The surface this antibody covered is a patch of loops and short strands on an AFP-like domain-containing protein from a marine sediment metagenome. It offers a run of acidic residues around an isoleucine, a loop bearing a proline, and several basic side chains.

Here is the target: MAYFALEPNELKEMIKNIRDTELALGTSEKKLSKSEENLYKLARRSIIAKKNIPKGKIIEKSDLTIKRPGYGIPPKFLDIVIGRKANKDIEIDDILTWDMI

And here is the starting Fv: VH: DVQLQESGPSLVKPSQTLSLTCSVTGDPAQNGFLSWIRKFPGNRLEYMGYVDGDDSTYYNPSLKSRISITRDTSKNQYYLDLNSVTTEDTATYYCANAKTQYWGQGTLVTVSA VL: DIVLTQSPATLSVTPGNSVSLSCRASQSVFSQLHWYQQKSHESPRLLIKFANELESGIPSRFSGSGSGTDFTLSINSVETEDFGMYFCQQKYEPPWTFGGGTKLEIK

Predicted complex (target, then binder):
């Protein structure tokens, strides 16, 4: 219900703001060497497709799991991802990214 | 790119366990998900199951009590065990990646007395 | 299990002619339907993914269409290298079942 209160442009702005916040948090962290940056991302988790999710499907909690690596949407945004429409086919074990929803 | 190759015995006696290995080479950056598929005489394909990078498995219900899929990350190898085989398990066995764009060459396993 | 019914079982064609192969699912698989070619003594080769997306390296004479329950693989101007088995597979609901195949052979 709440997500229907947002216009498409307002939702795009919210997603952009989330991405910008993620970048700011990363830049406020200790600077990492290239090898340390890769290890840090590998140790973290992302939202991962647990099932194949067809283009156009409204994403359900049961479609998603949380796994390494941390290259995708962070787990703290799970509630935002649930209820979004997949804008492309998402395959099992894919790392979810903001451009897919 | 990814290369896959199945290995194991070509002949197994009924009631024994069929054990196969899939060796994966190439760029393994996101490797951890591996499927097993078999093709029976008469060109019927059957999806058998998978193991993922967290060692979670899926098994086709038709095989659920007999099948085990495991992996050894240090060797980048994946294993299929099929218990209590019968002649109906005679097939060519393939491993394939998550997107099924890379398949091994396949290995024929004959179950015969 | 979702049953995929491929028709015809065998299709005889003279090279240069066009053909269509049918795959029908027992329930909707959305666009989660893939097509494979398998020639004698070879592994399956992915041709079309997600009903209509041509896999990299596959000739443009191959195309796919359909959604839901009814799917078609089309080959425009069949070439001699195209003869072999063709399988559809759904990857919507596990087990990710295959169709029974269509044998494409020279007329």
């Amino acid at each position: 219900m709440a997500y229907f209160a947002l216009e498409p442009n307002e939702l795009k702005e919210m997603i952009k703001n989330i991405r910008d916040t993620e970048l700011a948090l990363g830049t406020s962290e200790k600077k990492l060497s290239k090898s340390e940056e890769n290890l840090y991302k590998l140790a973290r988790r992302s939202i991962i497709a647990k099932k194949n999710i067809p283009k156009g499907k409204i994403i359900e909690k049961s479609d998603l799991t949380i796994k390494r690596p941390g290259y995708g949407i962070p787990p703290k945004f799970l509630d935002i991802v649930i209820g979004r429409k997949a804008n492309k086919d998402i395959e099992i074990d894919d790392i979810l990214t903001w451009d897919m929803i | 790119d990814v290369q896959l190759q199945e290995s194991g015995p070509s002949l197994v006696k009924p009631s024994q366990t069929l054990s196969l290995t899939c060796s994966v080479t190439g760029d393994p950056a996101q490797n951890g998900f591996l499927s097993w598929i078999r093709k029976f005489p008469g060109n019927r394909l059957e999806y058998m199951g998978y193991v993922d990078g967290d060692d979670s498995t899926y098994y086709n219900p038709s095989l659920k009590s007999r099948i085990s899929i495991t992996r050894d990350t240090s060797k980048n190898q994946y294993y299929l065990d099929l218990n209590s085989v019968t002649t109906e398990d005679t097939a060519t066995y393939y491993c394939a990646n998550a997107k099924t764009q890379y398949w091994g060459q396949g290995t024929l396993v004959t179950v015969s007395a | 299990d979702i049953v995929l019914t491929q028709s015809p079982a065998t299709l005889s064609v003279t090279p240069g002619n066009s053909v269509s192969l049918s795959c029908r699912a027992s329930q909707s698989v959305f666009s989660q339907l893939h097509w494979y070619q398998q020639k004698s003594h070879e592994s399956p080769r992915l041709l079309i993914k997600f009903a209509n997306e041509l896999e990299s390296g596959i000739p443009s004479r191959f195309s796919g269409s359909g959604s839901g329950t009814d799917f078609t693989l089309s080959i425009n101007s069949v070439e001699t290298e195209d003869f072999g088995m063709y399988f559809c597979q759904q990857k919507y609901e596990p087990p990710w079942t295959f169709g029974g195949g269509t044998k494409l052979e020279i007329k």

Every structure and effect you will meet was computed, with each verdict coming from a model's assessment of the predicted interface and none from an experiment. Numbering runs sequentially along each chain, without an antibody scheme, and binder residues are marked VH or VL.

Let us begin in CDR-H3, with VH K99F. The lysine lay against target E91 and formed salt bridges with both E91 and D94. This change was predicted to be strongly deleterious, and the antibody could no longer be placed reliably. Presumably a neutral ring could not stand in for a positive charge beside two carboxylates.

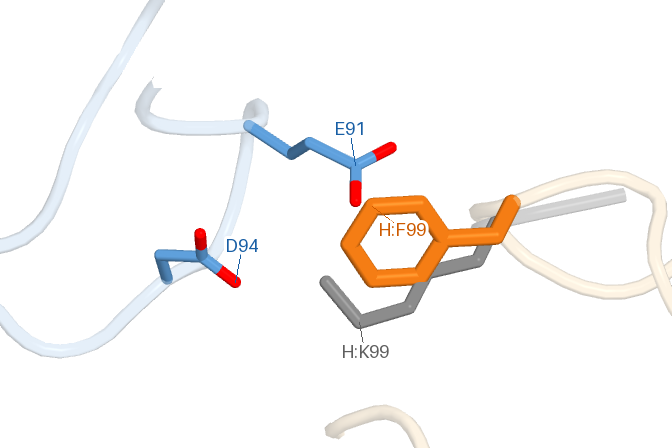
VH K99F is laid onto the earlier pose beside target E91 and D94, with the old side chain gray, the new one orange and target residues blue. Throughout, dashed lines are the polar contacts of just the one model drawn; the text goes by what most predictions agree on, which may be fewer bonds.

The next mutant paired VL F50W with VL Y92A. The phenylalanine, in CDR-L2, rested on target D89 and E91, and the tyrosine, in CDR-L3, on target P54. Together the changes were predicted to be highly deleterious. No dependable pose emerged, so we cannot tell whether the larger ring, the missing ring or both were responsible.

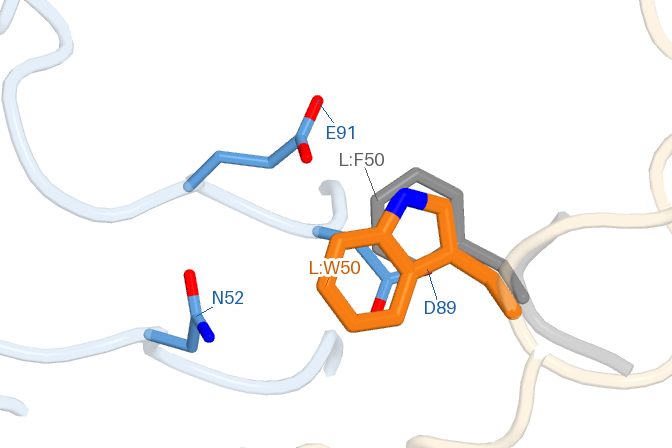
VL F50W is overlaid on the earlier pose near target N52, D89 and E91.

What about changing that phenylalanine alone? VL F50Q put an amide where the ring had met target D89 and E91. The prediction was strongly deleterious, with the binding mode left uncertain. Glutamine can donate hydrogen bonds to acids, but that apparently did not replace the ring's flat packing surface.

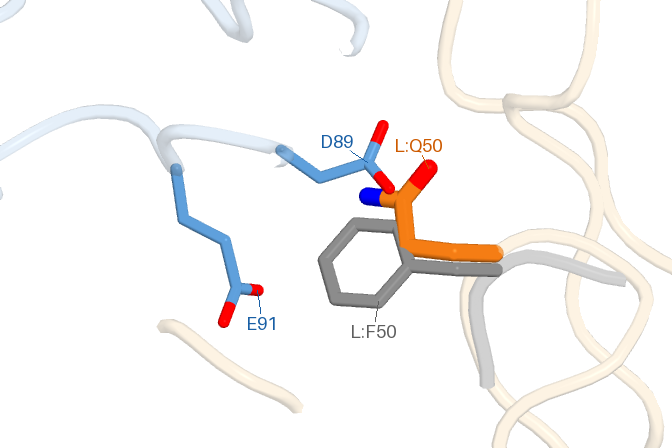
VL F50Q is shown on the earlier pose with target D89 and E91.

Still on the starting design, VL F50R offered those same two acids a positive charge in place of the ring. It was predicted to be severely deleterious, and no convincing complex formed. Shape may have mattered more here than complementary charge.

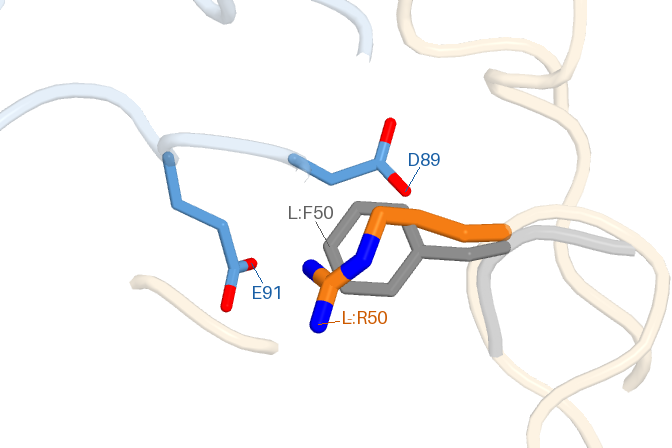
VL F50R is superimposed on the earlier pose next to target D89 and E91.

Now move to CDR-L1, where VL F30W enlarged a ring that sat on target P54. This was predicted to be beneficial. Tryptophan kept the proline contact and reached target K57, suggesting that its broader face covered more of the surface. Elsewhere, VH D52 came close to the like charge of target D93. The mutant became the best design so far.

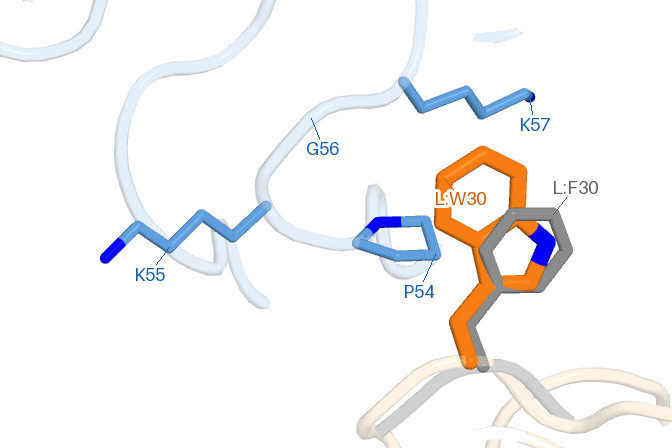
VL F30W appears with target P54, K55, G56 and K57.

On that background, VL F50K exchanged the ring lying over target D89 and E91 for a flexible amine-tipped chain. A strongly deleterious effect was predicted, again without a trustworthy pose. Taken with glutamine and arginine, this suggested that the site favored phenylalanine's packing over polar partners for its acids.

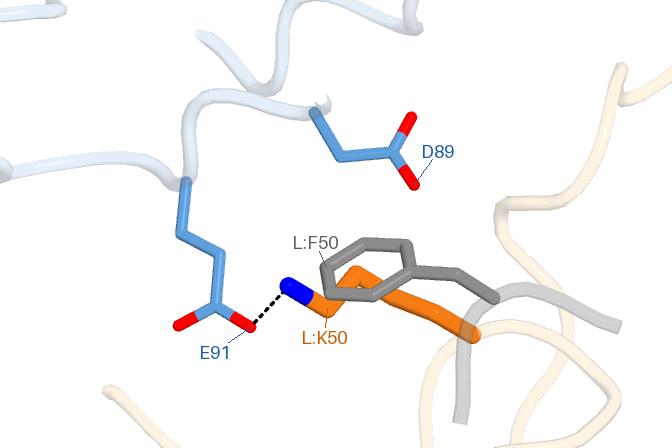
VL F50K is laid onto the earlier pose beside target D89 and E91.

Then came VH F33M together with VH A98K. The phenylalanine, in CDR-H1, touched target I92 and D93, while the alanine, in CDR-H3, had no consistent partner. The pair was predicted to be beneficial, and both changes were carried forward. Methionine retained only the I92 contact, and lysine added a hydrogen bond to the target's I92 backbone and a salt bridge to D94. The added charge is a tempting explanation, although this mutant alone could not apportion the credit.

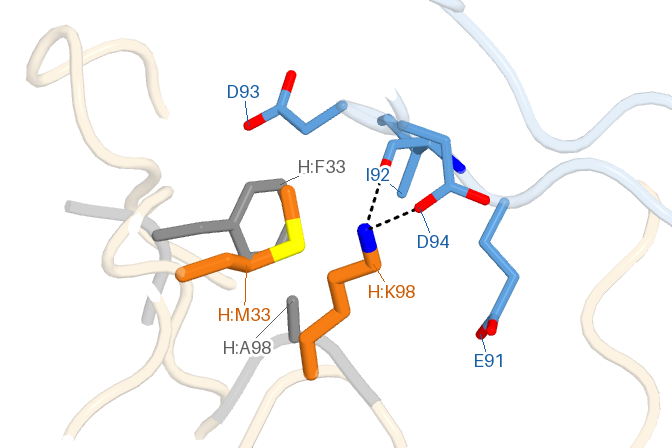
VH F33M and VH A98K are shown with target E91, I92, D93 and D94.

In CDR-H2, VH D54Y replaced an aspartate that by now both leaned on target K67 and formed a salt bridge with it. The change was predicted to be beneficial, giving a new best design so far. Tyrosine packed against target K67 and D93 and hydrogen-bonded to the backbone of R68. VH D52 traded its own K67 salt bridge for contact with D93, and VL S31 lost a hydrogen bond to target D89. The ring's wider reach probably outweighed those losses.

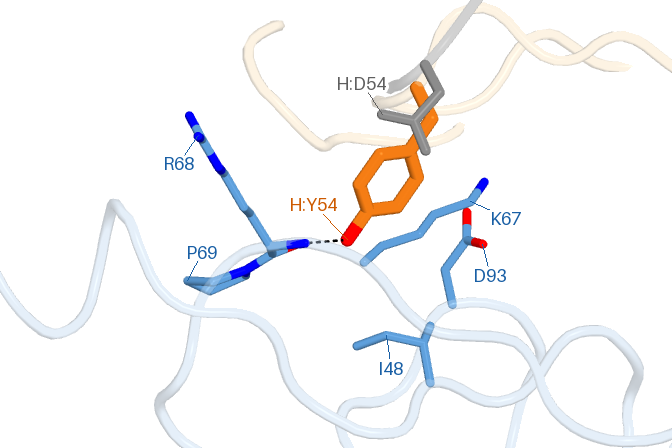
VH D54Y is drawn among target I48, K67, R68, P69 and D93.

Back in CDR-H3, VH K98I substituted a branched hydrocarbon for the lysine, which now touched target E91 as well as the I92 backbone and D94. The predicted effect was highly deleterious. Isoleucine made no lasting contact, and VH K99 took over the bonds to I92 and D94 while giving up its bridge to E91. It seems that this acidic stretch was best served by two lysines.

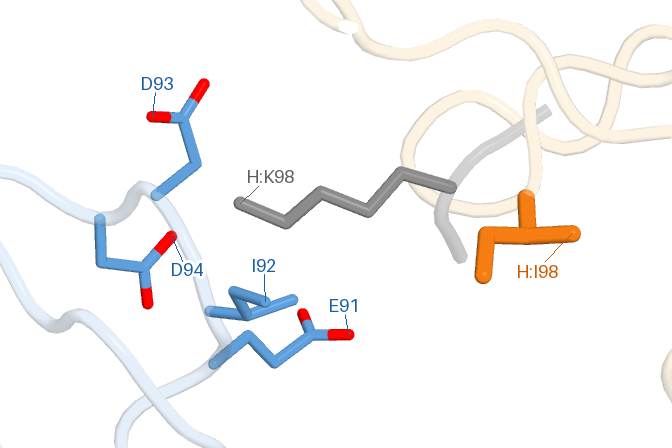
VH K98I appears beside target E91, I92, D93 and D94.

Another double mutant combined VH G53N and VL W30Q. The glycine, in CDR-H2, only grazed target D93, whereas the tryptophan spread across target P54, G56 and K57. This combination was predicted to be severely deleterious, and its pose was unresolved. Losing either the large ring or glycine's backbone freedom could have contributed.

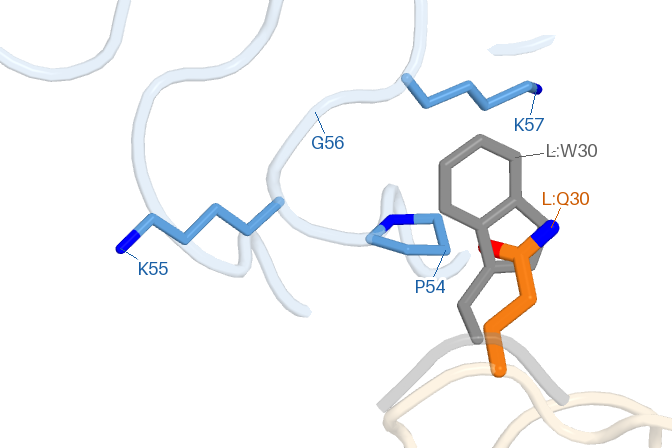
VL W30Q is shown with target P54, K55, G56 and K57.

With VH Y54T, a smaller hydroxyl-bearing residue replaced the tyrosine that contacted target K67, D93 and the R68 backbone. That was predicted to be deleterious. Threonine touched and hydrogen-bonded to K67, and VH D52 regained its salt bridge there, but the short side chain likely could not span the tyrosine's other partners.

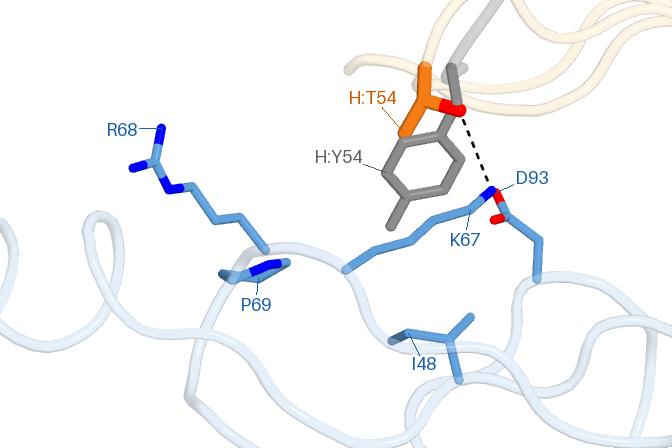
VH Y54T is drawn with target I48, K67, R68, P69 and D93.

Consider VL K91L, in CDR-L3, where the lysine's contact was a backbone hydrogen bond with target N52. Leucine was predicted to be strongly deleterious. That bond survived, so the local contacts do not explain the result. Farther away, VH M33 lost target I92, and VH Y54 left target K67 and R68 while gaining P69, hinting at an indirect effect on how the loops sat.

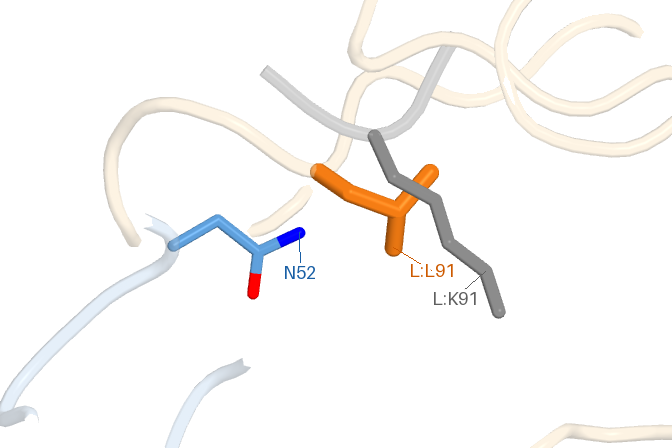
VL K91L is shown next to target N52.

VL W30V put a small hydrophobic residue in place of the tryptophan covering target P54, G56 and K57. Here the prediction was highly deleterious. Valine reached only P54, supporting the idea that this position depended on breadth and that hydrophobicity alone was insufficient.

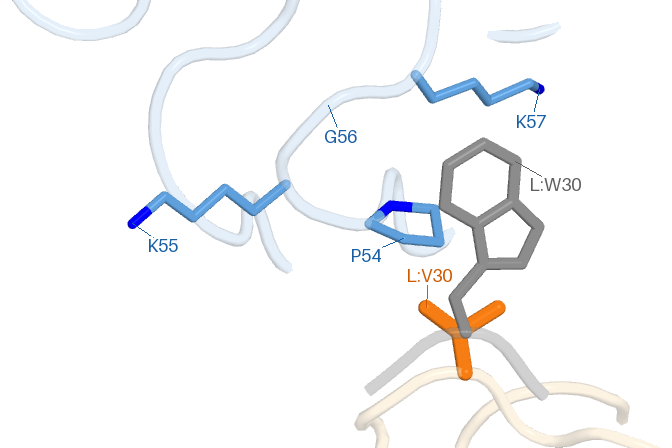
VL W30V appears alongside target P54, K55, G56 and K57.

What would you expect from VH D52K? It reversed the charge of a CDR-H2 aspartate pressed against another acid, target D93. The reversal was predicted to be strongly deleterious. Lysine touched D93 and hydrogen-bonded to its backbone, but the antibody shifted, separating VH M33 from target I92 and VH Y54 from target K67 and R68. Accommodating the longer side chain may have cost more than relieving the repulsion gained.

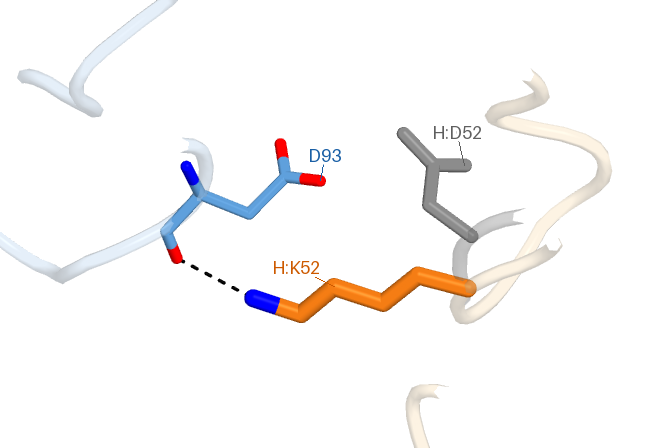
VH D52K is drawn beside target D93.

VH Y54R brought a long cationic side chain to where tyrosine met target K67, D93 and the R68 backbone. It was predicted to be deleterious. Arginine preserved the K67 contact and the R68 hydrogen bond and even formed a salt bridge with D93, so the contacts give no clear reason. Perhaps a rigid ring packed better, or a positive charge sat poorly beside K67.

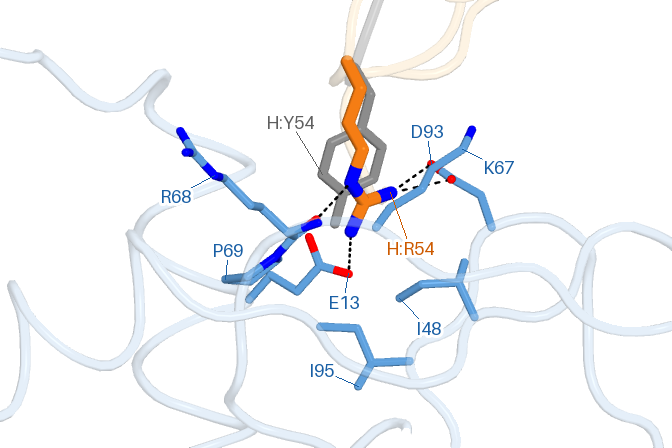
VH Y54R is shown with the old binder laid onto the new pose, among target E13, I48, K67, R68, P69, D93 and I95.

The best design overall, then, carried VL F30W, VH F33M, VH A98K and VH D54Y. It was predicted to be far better than the start, with a confidently modelled interface.

Here is its sequence: VH: DVQLQESGPSLVKPSQTLSLTCSVTGDPAQNGMLSWIRKFPGNRLEYMGYVDGYDSTYYNPSLKSRISITRDTSKNQYYLDLNSVTTEDTATYYCANKKTQYWGQGTLVTVSA VL: DIVLTQSPATLSVTPGNSVSLSCRASQSVWSQLHWYQQKSHESPRLLIKFANELESGIPSRFSGSGSGTDFTLSINSVETEDFGMYFCQQKYEPPWTFGGGTKLEIK

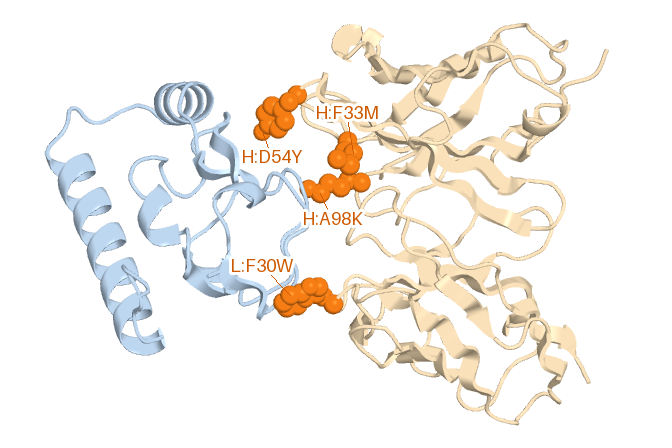
The whole final complex is shown with the target pale blue, the binder pale orange and side chains that differ from the start as orange spheres.

So what did this target want from a binder? Along its acidic stretch, the predictions favored lysines at both VH 98 and VH 99, pairing with target D94 and E91 and engaging the I92 backbone. Around them, they favored aromatic faces: tryptophan at VL 30 across target P54, G56 and K57, tyrosine at VH 54 against target K67 and D93, and phenylalanine at VL 50 over target D89 and E91. VH M33 on target I92 and VL Y92 on target P54 added packing, though neither position was changed alone.

The predictions also favored keeping VH D52 and VL K91, whose replacement disturbed contacts elsewhere. They argued against hydrophobic substitutes for the CDR-H3 lysines, against shrinking the aromatic side chains, and against adding a positive charge merely because an acid lay nearby. At VL 50, VH 52 and VH 54, that apparent match was predicted to make a poorer interface.